# Shaping a minibinder for orotidine-5'-phosphate decarboxylase

The target, bacterial orotidine-5'-phosphate decarboxylase: MTRRVSFSRQLERAWQASNSTLCIGLDPRVDLLPASFSKSRDQVLGFCQSVVDRTAIYASAFKPNHAFFASQGLENELAELIHHIHEHPSEVPVILDAKRGDIGSTAEHYAIEAFERFGADAVTVNPFLGWDTVEPFLEYQDRGVFVLCRTSNEGSGWLQNQPATNQLYRQIAERVHSLHNPNIGLVVGATKLAELHEIRECAPMTTLLVPGVGAQGARAEDVIATGCNKDGAGVLINVSRGILHHDQSEDYLEGVEERARYYNKQTSIAGSQ

The starting binder, 66 residues long: MRLSEEDRDFLEAILRQARKFRRWRRKRDRRRDRSRDDRRRDRRFDRRFERYLRRQLERFLDRVRR

Here is the predicted structure of the unmutated complex.
């Protein structure tokens, strides 16, 4: 019986193959679909599949956001999209951005949802309800878990920066580091460069998923310079709107590919000779 | 020369990707609604995907030689 390849190895292969730490966010907006796909929810799957086909060689991961599909009644389509990504010859891994967190057997059901129903290679989880609520996801030893650590939104500091002498985000980073599990990573917002630096110090080799590049004014080179590990890698730069939804109306998917290529270059792994 | 389990898995992934690429390309190329511009873009993609596979093979060979 052949074991499934672990998430950390899938990810390592993909960033070596693409020479980049680019994560492409698949967060479709029906109102922003190009005219060639009409602005209808039944076009979302085809659009995302086309994006994957044009961009996979530039990416080390894809990150579909569960809420963007679920709010439109498109959960079956999300599962089909993830299957499509797995069948693509590049074999780029999929991170389901669900930010799940719940207690008791509910957390077990969310792990089943992410890893069995949707077939994701990794999932994002919220640790607020306690570490025991993260553990059901960790039972899938071949899958990845990205624990919310420091988010980019303006209101995040209210809780995440407390207490001042040992901030919650530091405590989360130290906890994840102490597990010594390459499949477990952290989510760190691109606009929080000082905290990103601190988190990397707390967690020297942990994979960091960094949303907010481009759309929130953060620059990929600053995130990489601040957050990369000693090998110059280990920081997944997530770009969604900057690739999927642009203003170019002619040859729309060519524009998507050009933006993916641009961000691939901005997120290149240094030291390749 | 003996390959570690990690090295065998890495090589198998490259070979699997190559087989998938041949199937995927054949399916795409049989579609009748492809324009001249579609075919040109497809050839460009194919060259990029072949380089993508070659890069992985080169990294594999570098690891085995160490």

Two binder helices lie across a site that includes the target's helical residues Arg13, Gln16, Ala17, Arg54 and Ile57, and its loop residues Pro89, Ser90 and Glu91. All structures and binding effects here are computed predictions, not laboratory measurements.

Each candidate carries substitutions in the current lead, initially the starting binder, and replaces that lead only if it is predicted to bind better.

## Candidate 1

Is p.Arg41Glu a better binder than the current lead? No, they are predicted to be on par. On binder helix 2, Arg41 pairs with target Asp251 but sits near the like-charged target Arg54. Glu41 forms a salt bridge with Arg54 instead. Trading one ion pair for another may leave little net gain.

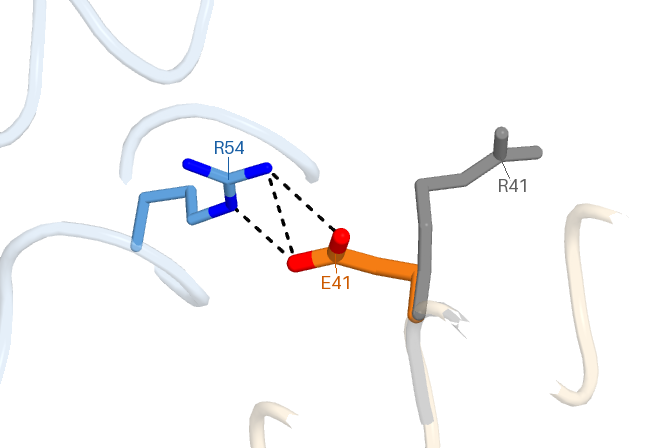
Binder p.Arg41Glu beside target Arg54, with the old binder overlaid on the new pose (old side chain gray, new orange, target residues blue). In every panel, a dashed line is a polar contact in that particular model; some don't hold up in repeat predictions, and the text doesn't count them.

## Candidate 2

Should we expect p.Phe49Asn to leave binding intact, or change it? Change it, much for the worse. Phe49, on binder helix 2, rests against target Ile57, Pro89 and Ser90. With asparagine, the binder cannot be placed reliably. A small polar amide probably cannot replace the ring on this largely nonpolar patch.

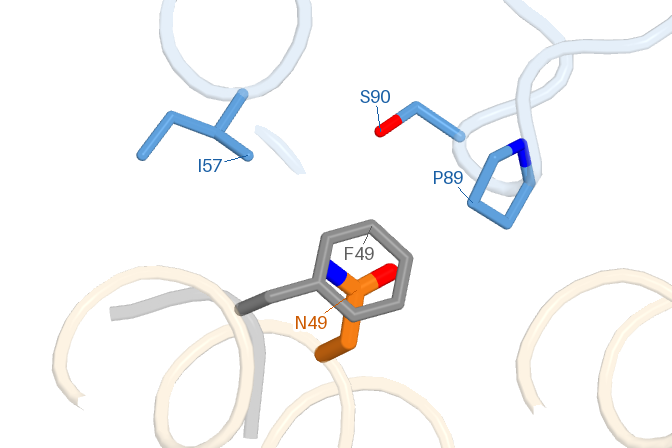
Binder p.Phe49Asn with target Ile57, Pro89 and Ser90.

## Candidate 3

Does p.Gln56Met retain less affinity than the current lead? No, it is predicted to hold more, and becomes the lead. Gln56, on binder helix 2, touches target Ala17, while Met56 also reaches target Arg13. Its flexible, nonpolar chain plausibly suits alanine's methyl group and arginine's carbon stem.

Binder Arg59 also swaps its hydrogen bond from the target's Gln16 backbone to Asn19, and binder Arg63 pairs with target Glu12.

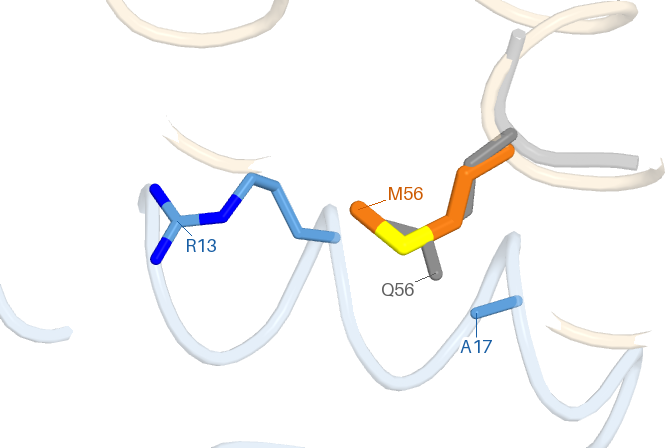
Binder p.Gln56Met with target Arg13 and Ala17.

## Candidate 4

Does p.Asp9Lys strengthen binding? No, predicted binding gets far weaker. Asp9, on binder helix 1, forms a salt bridge with target Arg9, whereas the lysine version finds no dependable binding position. The reversal likely replaces attraction with repulsion, in a binder already rich in positive charge.

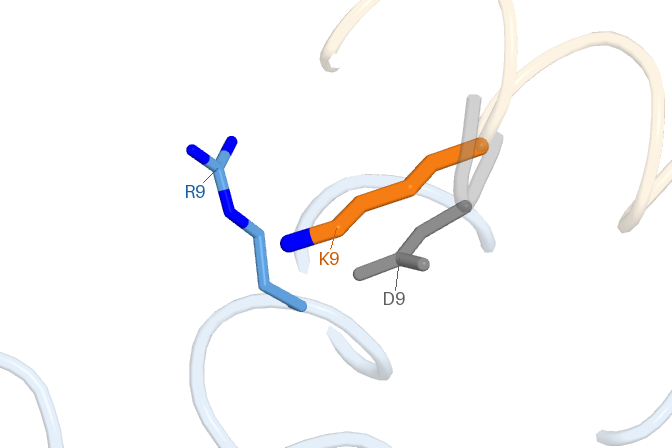
Binder p.Asp9Lys with target Arg9.

## Candidate 5

Does binding get worse or better with p.Gln17Arg? Better, the prediction says, and this becomes the lead. Gln17, on binder helix 1, hydrogen-bonds to the target backbone at Pro89 and Ser90 and touches Glu91. Arg17 keeps the Ser90 bond and adds a salt bridge to Glu91. Serving both backbone and acid with one side chain probably explains the gain.

Binder Asp9 also picks up target Arg13, while binder Arg44 loses its pairing with target Glu254.

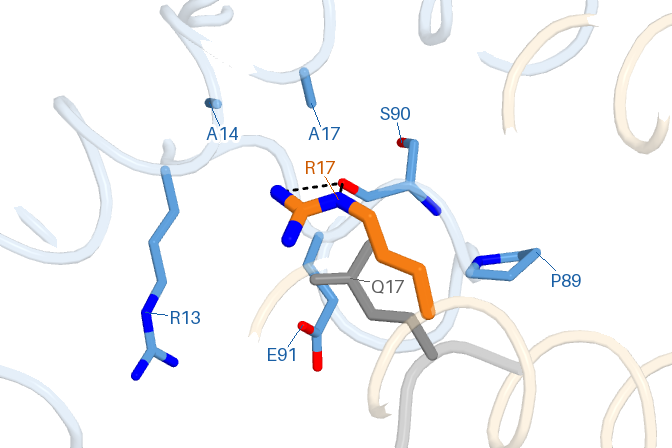
Binder p.Gln17Arg with target Arg13, Ala17, Pro89, Ser90 and Glu91.

## Candidate 6

Does p.Phe10Gln/p.Arg17Leu/p.Met56Leu make a better binder than the current lead? No, it is predicted to be a far poorer one. Binder Gln10 loses phenylalanine's contact with target Gln16. Leu17 still touches target Glu91 but can form neither the salt bridge nor the side-chain hydrogen bond to Ser90. Leu56 leaves target Ala17 and only grazes Gln16.

The binder shifts, and its Asp9 loses both salt bridges. No single substitution can be assigned the blame.

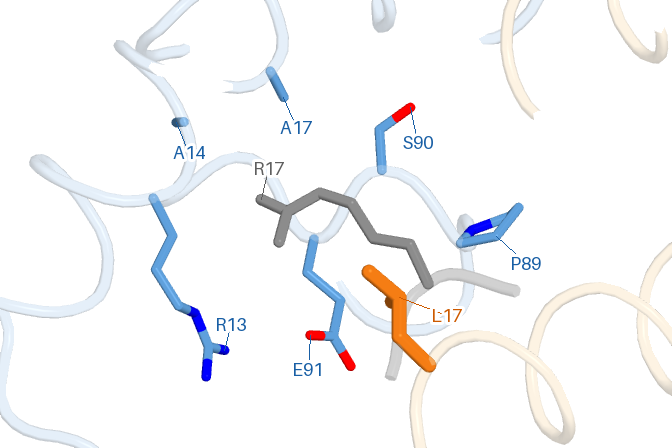
Binder p.Arg17Leu with target Arg13, Ala17, Pro89, Ser90 and Glu91.

## Candidate 7

Should we expect p.Ala13Asn to preserve binding or alter it? Preserve it. On binder helix 1, Asn13 keeps alanine's contact with target Arg13 and adds hydrogen bonds to that residue's backbone and to target Gln16. However, salt bridges from binder Asp9 to target Arg13 and binder Lys20 to target Glu91 disappear, perhaps cancelling the benefit.

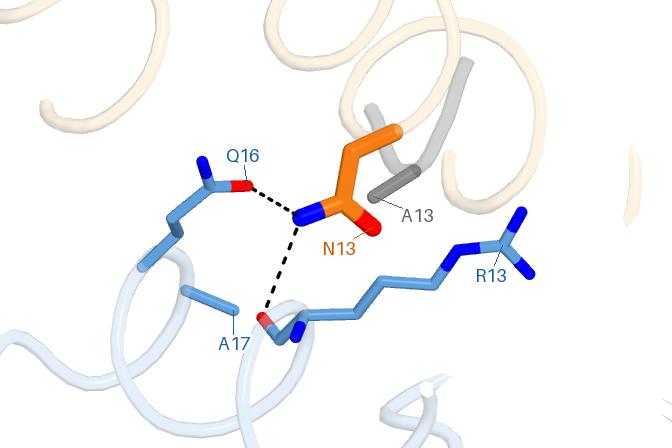
Binder p.Ala13Asn with target Arg13, Gln16 and Ala17.

## Candidate 8

Does p.Arg16His/p.Trp24Asn/p.Phe49Tyr retain less affinity than the current lead? Yes, far less is predicted. In the lead, binder Arg16 pairs with target Glu91, Trp24 lies against target Pro89, and Phe49 covers target Ile57, Pro89 and Ser90. The variant has no trustworthy bound arrangement.

Histidine is shorter and mostly uncharged, asparagine lacks tryptophan's broad face, and tyrosine brings a hydroxyl to a mostly nonpolar patch. Any of these could contribute.

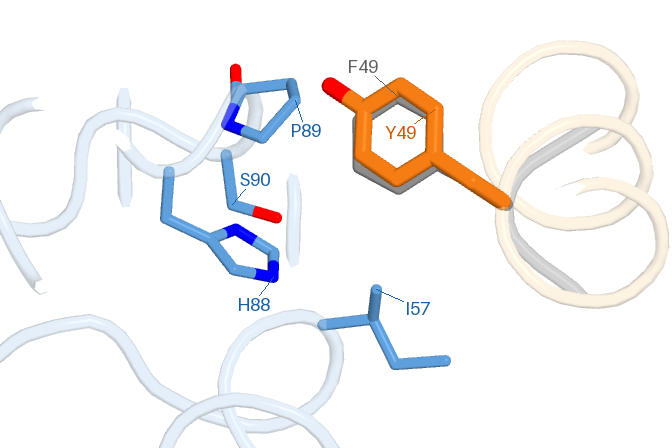
Binder p.Phe49Tyr with target Ile57, His88, Pro89 and Ser90.

## Candidate 9

Does p.Arg8Leu/p.Arg41Glu/p.Tyr52His strengthen binding? Yes, it is predicted to, and all three substitutions enter the lead. Binder position 8 makes no lasting target contact either way. Glu41 bridges to target Arg54, where Arg41 has lost regular contact. The smaller His52 keeps tyrosine's contact with target Ile57 but leaves Ala17, which binder Arg17 now touches. Binder Phe45 also reaches target Pro89.

Lower positive charge or a closer fit may help, but the credit cannot be divided, and Glu41 alone is neutral in candidate 1.

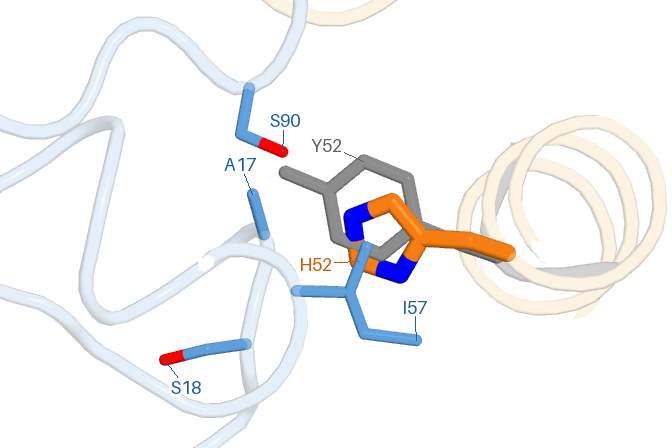
Binder p.Tyr52His with target Ala17, Ser18, Ile57 and Ser90.

## Candidate 10

Is binding worse or better with p.Glu50Arg? Most likely neither, by prediction. Position 50, on binder helix 2, has no regular target partner with either charge, which probably explains the tolerance. Binder Trp24 loses contact with target His84 at no evident cost.

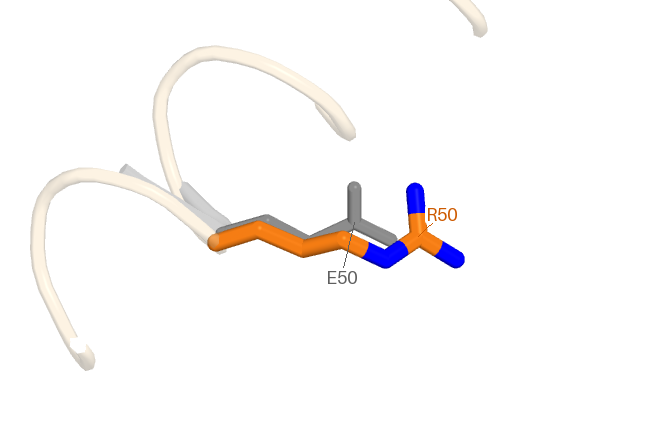
Binder p.Glu50Arg, with no target residue near enough to draw.

## Candidate 11

Does p.Ala13Asn, now made in the updated lead, give a better binder? No, the two are predicted to be on par. Binder Asn13 again adds hydrogen bonds to target Gln16 and the Arg13 backbone. This time binder Asp9 and Glu12 both lose salt bridges to target Arg13. As in candidate 7, the new bonds seem to come at the expense of existing ones.

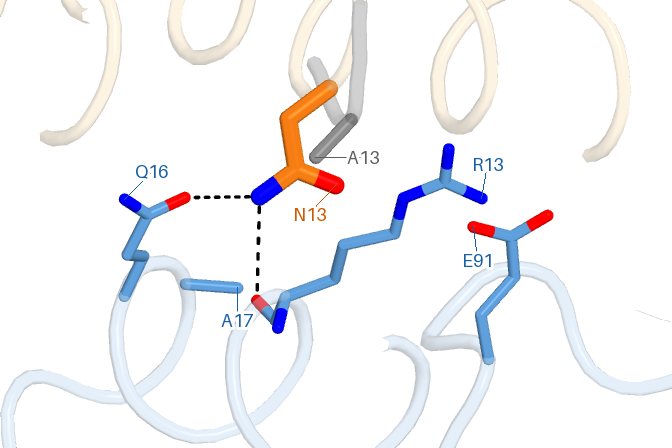
Binder p.Ala13Asn with target Arg13, Gln16, Ala17 and Glu91.

## Candidate 12

Should we expect p.Phe21Tyr to leave binding intact, or change it? Leave it intact. Either ring on binder helix 1 lies against target Pro89, suggesting room for the hydroxyl. Binder Trp24 loses contact with target His84, Glu87 and His88, so those contacts appear dispensable here.

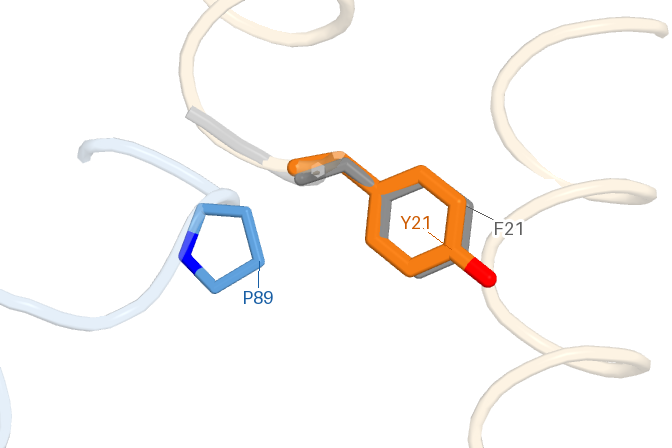
Binder p.Phe21Tyr with target Pro89.

## Candidate 13

Does p.Glu5Asp retain less affinity than the current lead? No, predicted affinity stays about the same. The substitution shortens an acidic side chain early in binder helix 1, and neither version engages the target consistently. Binder Trp24 again parts from target His84 without apparent penalty.

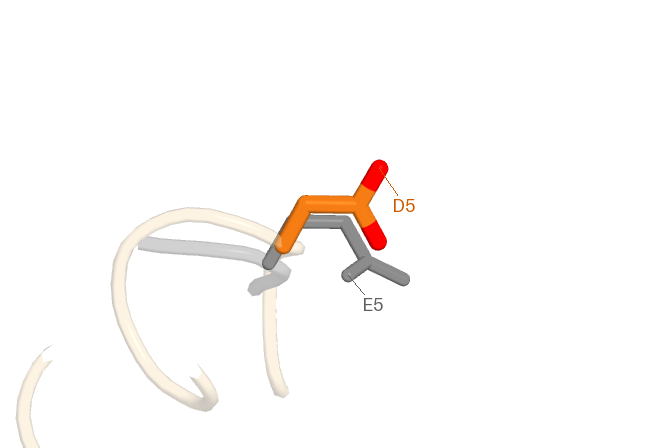
Binder p.Glu5Asp, with no target residue within drawing range.

## Candidate 14

Does p.Glu41Gln/p.Arg59Tyr/p.Arg63Lys strengthen binding? No, modelled binding is much weaker. On binder helix 2, Gln41 reduces the salt bridge with target Arg54 to a hydrogen bond. Tyr59 gives up arginine's bonds to the target's Gln16 and Ala17 backbone, instead touching Gln16 and bonding to Glu12. Lys63 loses a marginal contact with target Gln16.

Binder Asp9 also loses both salt bridges, although binder Glu6 gains one with target Arg9. Losing the backbone bonds may matter, but that change is not tested alone.

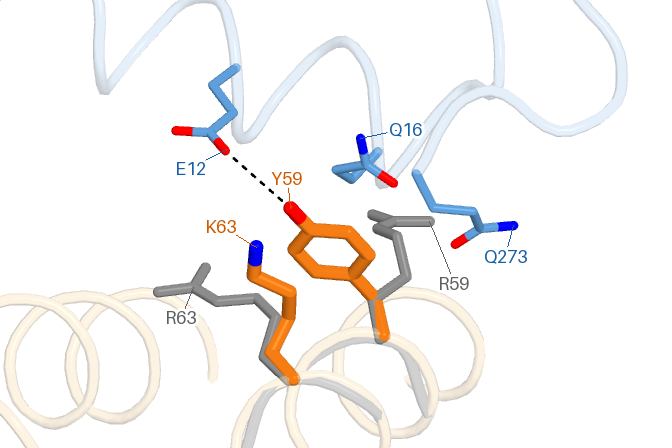
Binder p.Arg59Tyr/p.Arg63Lys with target Glu12, Gln16 and Gln273, the old binder overlaid on the new pose.

## Candidate 15

Does binding get worse or better with p.Asp7Glu? Most likely neither, according to the prediction. Both acids, on binder helix 1, lack a stable target contact. With the charge unchanged, one extra methylene group presumably has little to affect.

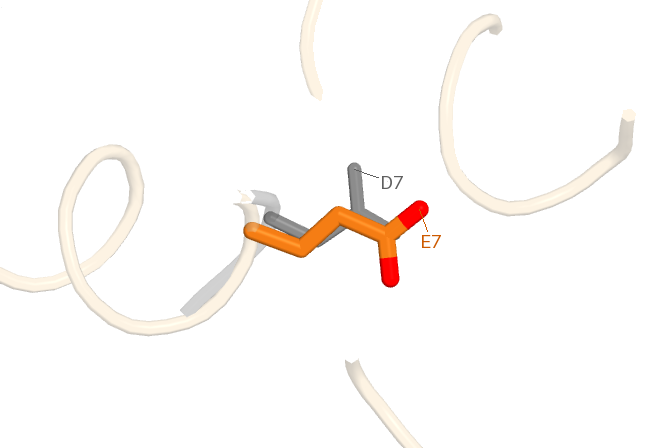
Binder p.Asp7Glu, with no target residue close enough to show.

## Candidate 16

Is p.Arg17Ile/p.Lys20Arg/p.Phe21His a better binder than the current lead? No, it is predicted to be much poorer. On binder helix 1, Ile17 touches target Glu91 but loses arginine's salt bridge and backbone bonds. Arg20 adds hydrogen bonds to the target's His88 and Pro89 backbone, yet drops lysine's salt bridge to Glu91. His21 stays against target Pro89. Binder Asp9, Glu12 and Ala13 also lose contacts with target Arg13.

Together with candidates 5 and 6, this suggests that charge pairing with target Glu91 matters, though Ile17's own effect is not isolated.

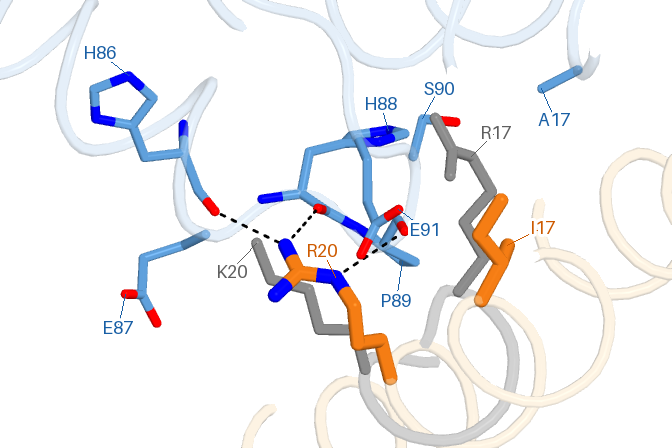
Binder p.Lys20Arg/p.Arg17Ile with target Ala17, His86, Pro89, Ser90 and Glu91.

## Candidate 17

Should we expect p.Glu6Ser to preserve binding or alter it? Preserve it. Glu6, on binder helix 1, sits near the like-charged target Glu12, while Ser6 has no regular partner. Any repulsion relieved is probably too weak to matter.

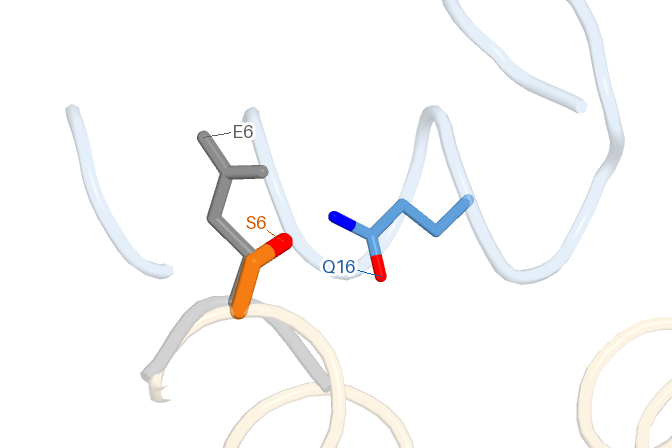
Binder p.Glu6Ser with target Gln16.

## The resulting design

The best design is candidate 9: MRLSEEDLDFLEAILRRARKFRRWRRKRDRRRDRSRDDRREDRRFDRRFERHLRRMLERFLDRVRR

It carries p.Arg8Leu/p.Gln17Arg/p.Arg41Glu/p.Tyr52His/p.Gln56Met and is predicted to bind far better than the starting binder, through a confidently modelled interface.

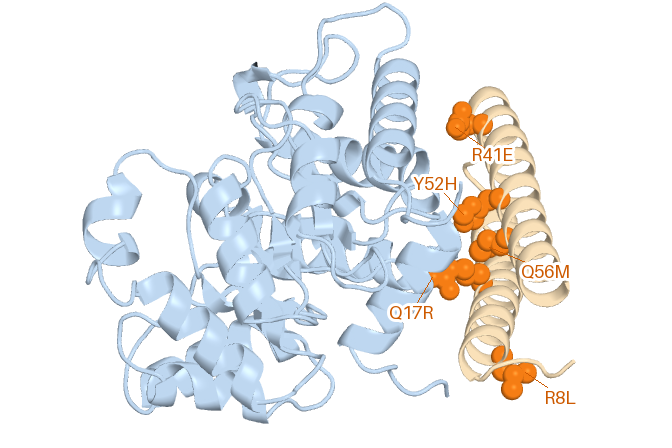
The final complex, with the target pale blue, the binder pale orange and side chains that differ from the start as orange spheres.

## What this target wants from a binder

The predictions favor a large nonpolar side chain over target Ile57 and Pro89. Binder Phe49 fills that role, with Phe21, Trp24 and Phe45 also covering the proline. At target Ala17, they favor methionine over glutamine in binder position 56.

They also favor local charge matching. Binder Arg17 meets target Glu91 and the neighbouring backbone, joined by Arg16 and Lys20, while binder Asp9 meets target Arg9 and Arg13. Binder Arg59's backbone bonds and Glu41's pairing with target Arg54 belong to the best design, but neither shows a benefit in isolation.

The clearest things to avoid are a positive charge at binder position 9 and a small polar residue at 49. Nonpolar replacements for Arg17 are also suspect, though tested only in combinations. Binder positions 5, 6, 7 and 50 tolerate the substitutions tried, as do 13 with asparagine and 21 with tyrosine. Extra hydrogen bonds bring no predicted gain here when salt bridges are lost in exchange.